A binder for this site on Treponema flavodoxin has a mixed surface to match. Aromatic side chains offer nonpolar faces, glycine-rich loops present polar backbone, and acidic and basic groups lie close together. The partner here is a helical minibinder of 68 residues. All structures and binding outcomes below are computer predictions, not measurements.

Target sequence: MAKTLIAYFSHTGENYFGGQIRSISKGNTAIAAEFAQKAVGGDLFEIRTVKDYPVNYKQCTDIAAEEGRMNARPELRGTLPDLSGYDTIVLGYPCWWGTMPQAVFTFLESADFSGKKILPFCTHEGSGMGRSESDIKKLCPAATVARGLAITGSSCASSEAAIKKWLSVNGM

Starting binder: QYDFDVEFVRNLHRDFAVEHLGLSAEEFDRLFDEFVAKNKGVKKAAEFNRKLIKFFKEKAGVDLYIPQ

Predicted complex (target, then binder):
């Protein structure tokens, strides 16, 4: 009866990988989100902005820094899911400047997460979760925010077992 | 010996630290040299970046969290 929403933000194009910039056609967070869906089922929802982020790493990174500095809420593309059918939200994002991309802040502010369980995971190359768990708790004070999973993005293709275990530990 | 290009990592992080975090290039390079000297055994990029973030937070009070 209870359903899981797997919501994620993922950047294609140039991303930071183990001390280099690589252009990728499928984002690390998207790969991890698909492993989560394989493990527990549920509905995938990609958090997409009206205005695309640049493919170029520096341009994207500079925009991300400005969005953080301005506490921006980038407008989201499409119709957001109705949360009334979900009791668990698996939330995936890369670490951008020590937290979630600001588009994820827009998502978390655009619906009522009261009584929901939020299971966050973060793709990174050394940052871990940063301050993202704290930011989610501030944005969603009436939700239960589980301890998140930090996934090394350059190893995301090997993350299925870790994701499955983390979901299992959290009752999934 | 590192499994990644340490000078690429230096240059990338310096550029963003100078542009967004209020460090001079000279301050950044001095701290980066100190970090490398203290962390010669760290060969994997993700562990290097994790320790680098911690080091710059402790020494300069900046959050060196470029998008990853």

Each step makes one or two swaps in the template, the best binder so far.

## Step 1: Phe16Asn and Glu19Val

Predicted affinity following Phe16Asn and Glu19Val turns out lower. In the first helix, Phe16 lies against target Tyr57, Lys58, Thr61 and Trp97; asparagine reaches only Trp97. Valine gives up Glu19's salt bridge to target Lys58, although binder Asp15 takes over the pairing. Either swap could be responsible.

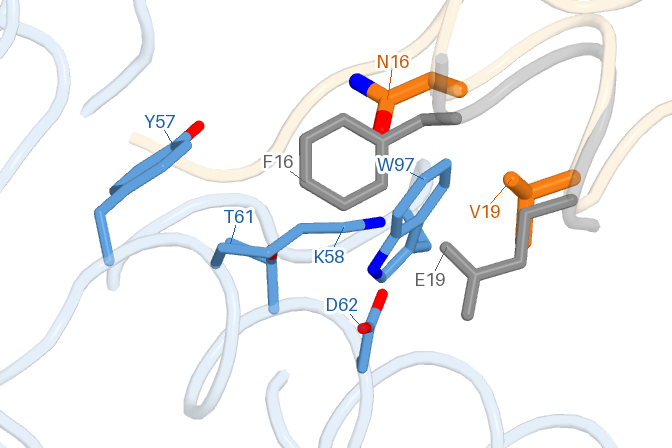
Phe16Asn and Glu19Val beside target Tyr57, Lys58, Thr61, Asp62 and Trp97, with old side chains gray, new ones orange and target residues blue. Dashes in these pictures mark polar contacts in a single prediction; the description keeps to bonds found in a majority of the models.

## Step 2: Leu21Gln

Leu21Gln probably makes a worse binder, by prediction. Leucine rests on target Trp97, whereas glutamine finds no lasting contact, and binder Phe16 and His20 lose some packing too. A polar amide seems a poor partner for the indole ring.

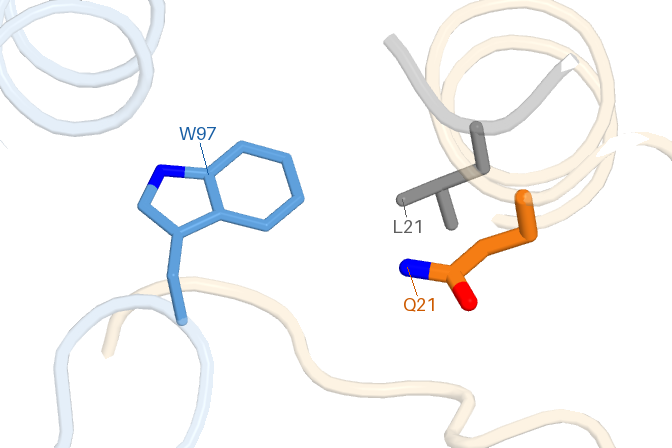
Leu21Gln beside target Trp97.

## Step 3: Arg50Leu and Tyr65Asp

The Arg50Leu, Tyr65Asp variant is predicted to bind about as well as the template. Leucine, in the third helix, still touches target Gly126. Aspartate, in the tail, keeps tyrosine's backbone hydrogen bond to target Trp97 and its packing partners. Neither original side chain appears essential, but the template stays.

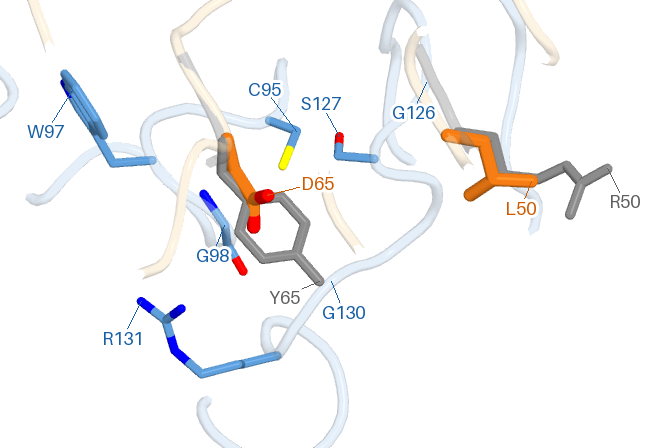
Arg50Leu and Tyr65Asp near target Trp97, Gly98, Gly126 and Ser127.

## Step 4: Leu21Tyr and Arg50Lys

Applied to the template, Leu21Tyr and Arg50Lys favor binding in the model. Tyrosine inherits the contact with target Trp97, plausibly offering it a broader face, and lysine stays on target Gly126. Binder Gln68 gains hydrogen bonds to target Tyr16 and Thr123, while His20 loses one to target Asp62. The pair shares the credit and enters the template.

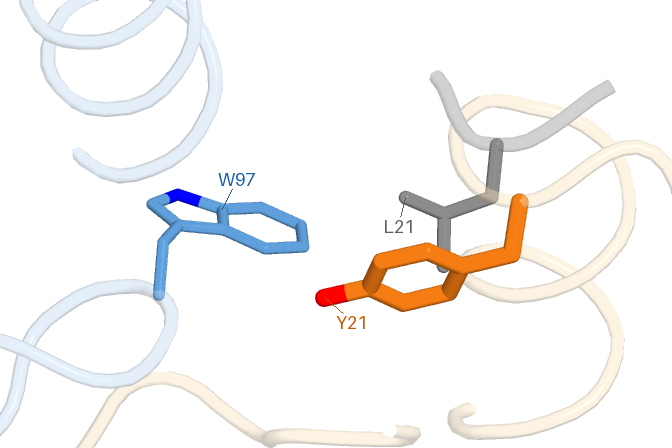
Leu21Tyr beside target Trp97.

## Step 5: Leu12Trp

Swapping in Leu12Trp is expected to leave a far weaker binder. Leu12 nestles against target Tyr16 and Tyr57. With tryptophan, no reliable bound arrangement emerges, suggesting that the indole is too large for this space.

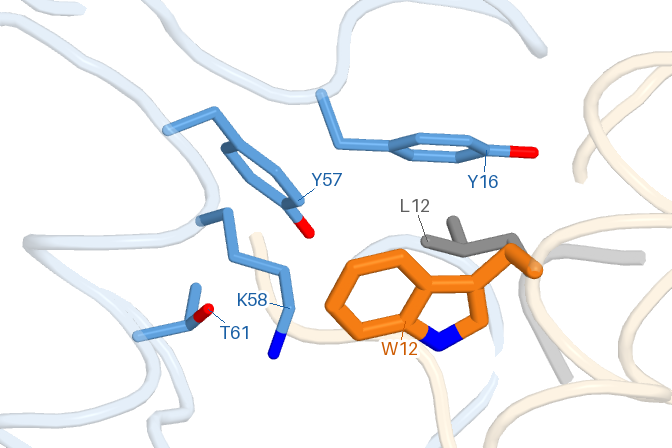
Leu12Trp near target Tyr16, Tyr57, Lys58 and Thr61.

## Step 6: Phe8Leu and Leu12Phe

With Phe8Leu and Leu12Phe present, the predicted hold loosens greatly. Phe8 covers target Gly19, Gln20 and Ile21; leucine only grazes Gly19. Phe12 keeps both target tyrosines and adds Ile21, but binder Tyr21 leaves target Trp97 and binder Asn49 loses its hydrogen bond to target Tyr16. Redistributing bulk may unseat the helix.

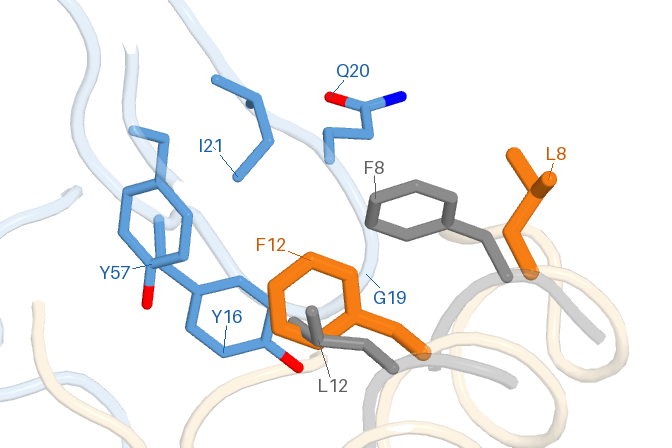
Phe8Leu and Leu12Phe among target Tyr16, Gly19, Gln20, Ile21 and Tyr57.

## Step 7: Phe8Leu and Lys50Asp

Computed affinity following Phe8Leu and Lys50Asp turns out much lower. Leucine now reaches target Gln20 and Ile21 but misses Gly19. Aspartate leaves target Gly126, and binder Ala46 and Asn49 lose target Glu125, perhaps through repulsion between the acids. Both Phe8Leu variants fare badly, though neither isolates that swap.

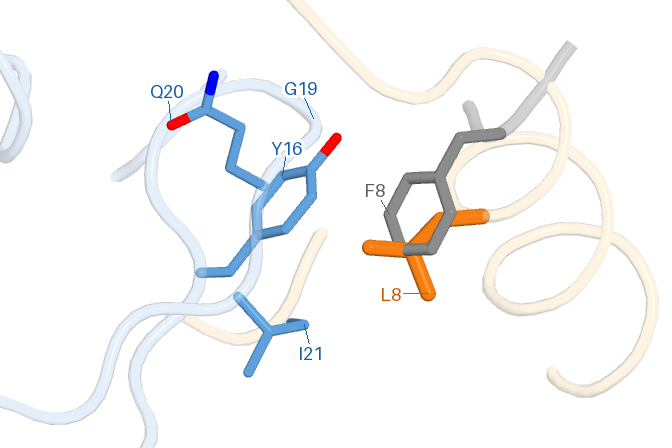
Phe8Leu near target Tyr16, Gly19, Gln20 and Ile21.

## Step 8: Glu19Gln and Ile66Arg

The prediction for Glu19Gln with Ile66Arg is a probable loss of binding. Glutamine reduces the salt bridge with target Lys58 to a hydrogen bond. Arginine keeps isoleucine's contact with target Tyr16 and bonds to the backbone of target Glu125, while binder Asn49 loses its own bond there. The new bond may simply displace an old one.

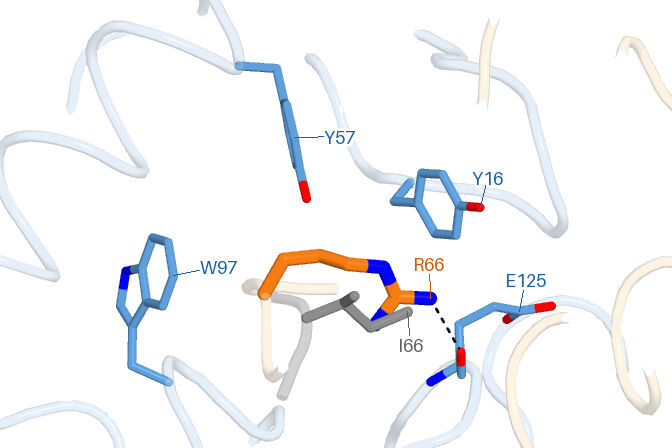
Ile66Arg near target Tyr16, Tyr57, Trp97 and Glu125.

## Step 9: Ala46Tyr

The Ala46Tyr variant is modelled as a worse binder than the template. Alanine sits against target Glu125; tyrosine meets target Thr152 instead, and binder Lys50 loses target Gly126. A small side chain probably lets the third helix approach this loop closely.

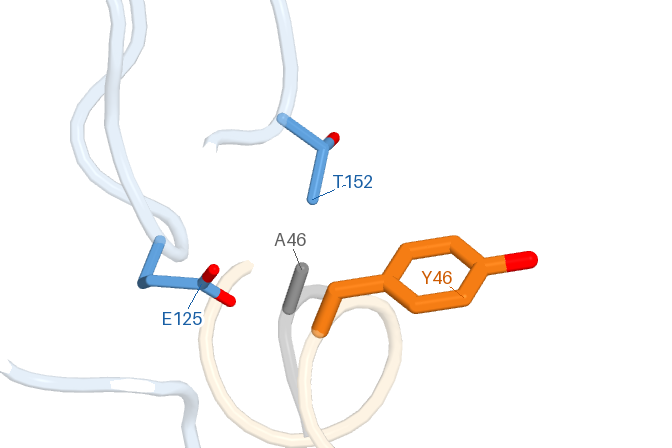
Ala46Tyr beside target Glu125 and Thr152.

## Step 10: His20Val and Ala45Lys

Together, His20Val and Ala45Lys strongly disfavor predicted binding. In the template, His20 leans on target Trp97 and Ala45 on target Gly18. The variant cannot be placed with confidence, so losing a ring and crowding a glycine both remain possible causes.

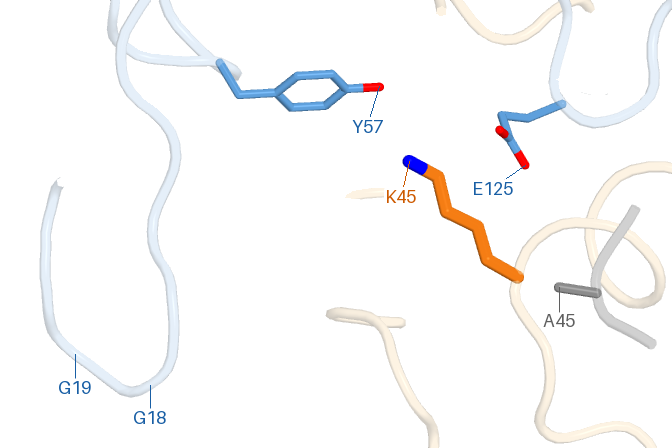
Ala45Lys near target Gly18, Gly19, Tyr57 and Glu125.

## Step 11: Tyr21Leu

Swapping in Tyr21Leu leaves a much weaker binder in the prediction. The restored leucine fails to keep tyrosine's contact with target Trp97, and binder Phe16's renewed packing on target Lys58 and Thr61 does not compensate. Since Lys50 remains, this isolates the tyrosine's value and suggests that it drove the gain in step 4.

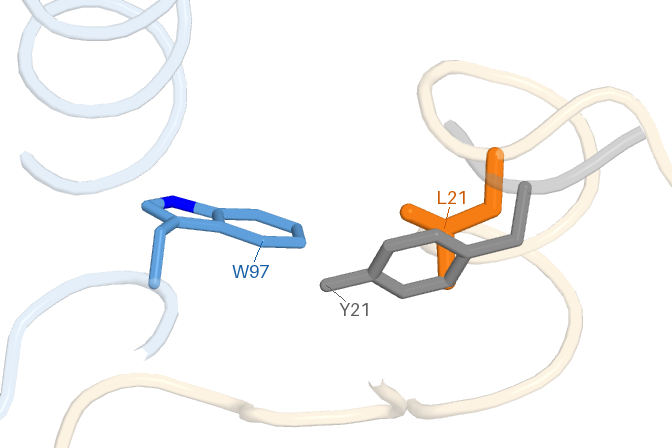
Tyr21Leu beside target Trp97.

## Step 12: Asp5Asn and Phe35Val

Provided Asp5Asn and Phe35Val are present, the hold is predicted to tighten. Residue 5, in a loop, only brushes target Gly19 in either form, and residue 35, in the second helix, has no stable target contact before or after. The contacts do not explain the gain. Both swaps join the template.

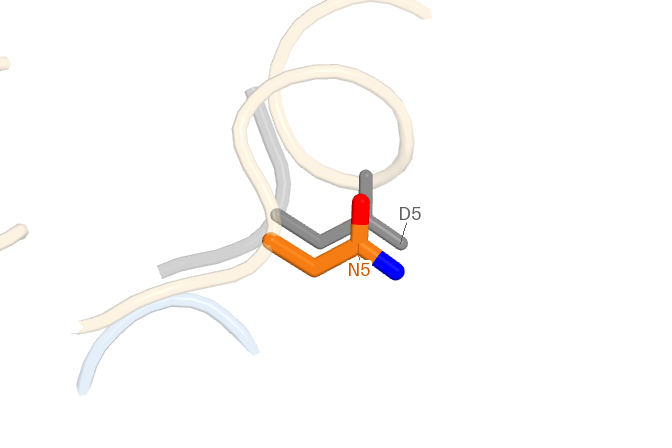
Asp5Asn, with no target residue near enough to be drawn.

## Step 13: Val9Phe

Predicted affinity following Val9Phe falls sharply. Valine touches target Gly19, and phenylalanine adds target Tyr16. However, binder Leu12 loses target Tyr57, and Asn49 loses its hydrogen bond to that same Tyr16. The ring seems to intrude on an already occupied surface.

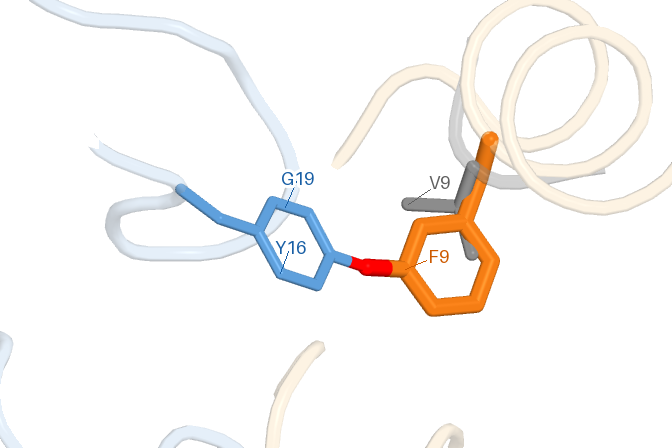
Val9Phe beside target Tyr16 and Gly19.

## Step 14: His20Ser

His20Ser probably gives a far worse binder, according to the model. Serine loses histidine's contact with target Trp97, while binder His13 and Phe16 slip from target Tyr16 and Tyr57, respectively. As with valine earlier, a short side chain appears unable to replace the ring.

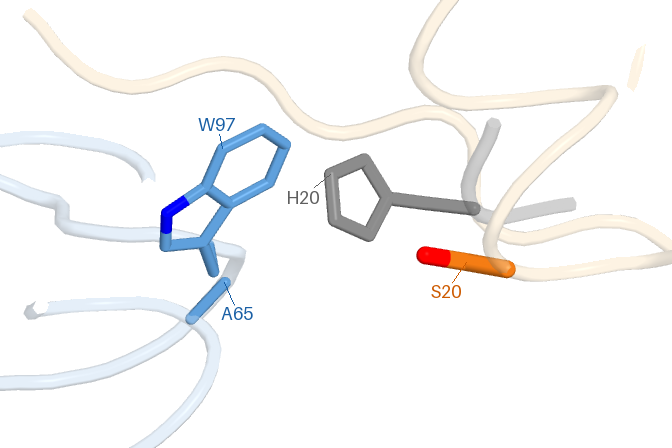
His20Ser near target Ala65 and Trp97.

## Step 15: Leu12Ile and Glu19Met

The Leu12Ile, Glu19Met variant is expected to bind less well than the template. Isoleucine retains target Tyr16 and Tyr57 and adds Ile21, but methionine only skims target Lys58 and Asp62. The lost salt bridge is a plausible cause, although isoleucine's different branching may also matter.

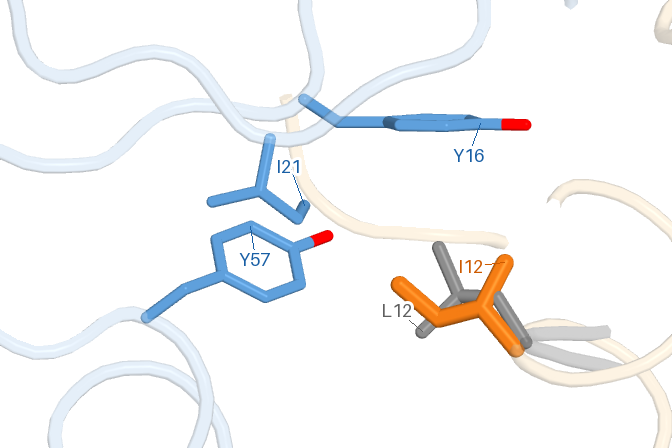
Leu12Ile among target Tyr16, Ile21 and Tyr57.

## Step 16: Phe16Met

Applied to the template, Phe16Met favors predicted binding and is carried forward. Methionine keeps target Trp97 and gives up Tyr57, so added contact cannot explain the gain. Its flexible, nonpolar chain may fit the indole more comfortably than a rigid ring or the polar asparagine of step 1.

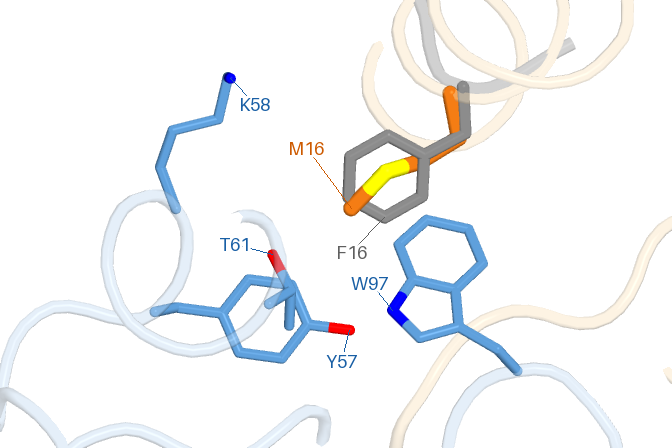
Phe16Met near target Tyr57, Lys58, Thr61 and Trp97.

## Step 17: Glu19Leu and Gln68Trp

Swapping in Glu19Leu and Gln68Trp is predicted to weaken binding. Leucine forfeits the salt bridge to target Lys58. At the C-terminus, tryptophan packs broadly and bonds to target Ser127, but loses glutamine's hydrogen bonds to target Asn15, Tyr16 and Thr123. The new packing apparently cannot offset these polar losses.

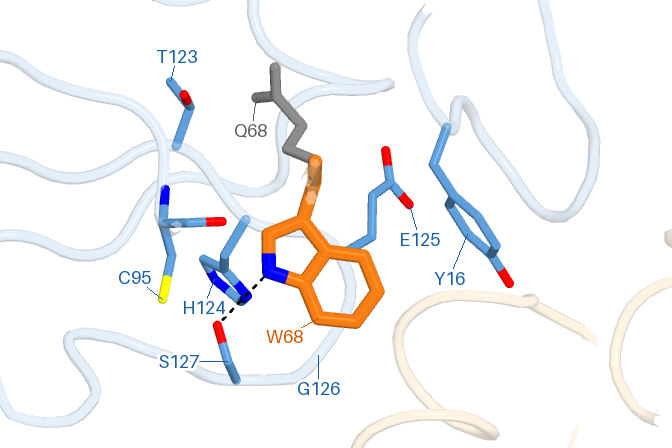
Gln68Trp near target Tyr16, Cys95, Thr123, His124, Glu125 and Ser127.

## The resulting binder

The best design is the template from step 16, carrying Asp5Asn, Phe16Met, Leu21Tyr, Phe35Val and Arg50Lys. It is predicted to bind far better than the start, with a confidently modelled interface.

Final binder: QYDFNVEFVRNLHRDMAVEHYGLSAEEFDRLFDEVVAKNKGVKKAAEFNKKLIKFFKEKAGVDLYIPQ

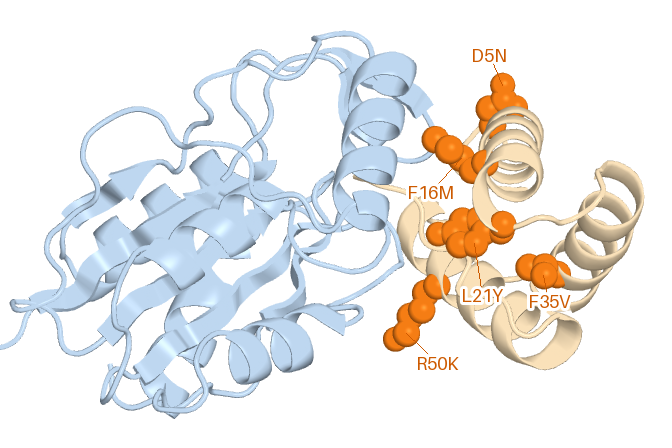
The final complex, with the target pale blue, the binder pale orange and side chains that differ from the start as orange spheres.

## What this target wants

The predictions favor surrounding target Trp97 with binder Met16, His20 and Tyr21: a flexible nonpolar chain and two rings. Near target Tyr16 and the Gly18 to Ile21 stretch, they favor a close match of size, with Val9, Leu12 and probably Phe8. In the third helix, Ala46 and possibly Ala45 are best kept small, while Asn49 bonds to target Tyr16 and the Glu125 backbone.

They also favor keeping binder Glu19 opposite target Lys58, and Gln68 with its hydrogen bonds, although both were only changed alongside other swaps. Binder positions 50 and 65 appear more tolerant. The changes to avoid are large rings at 9, 12 or 46, short side chains at 20, leucine or glutamine at 21, and possibly an acid at 50.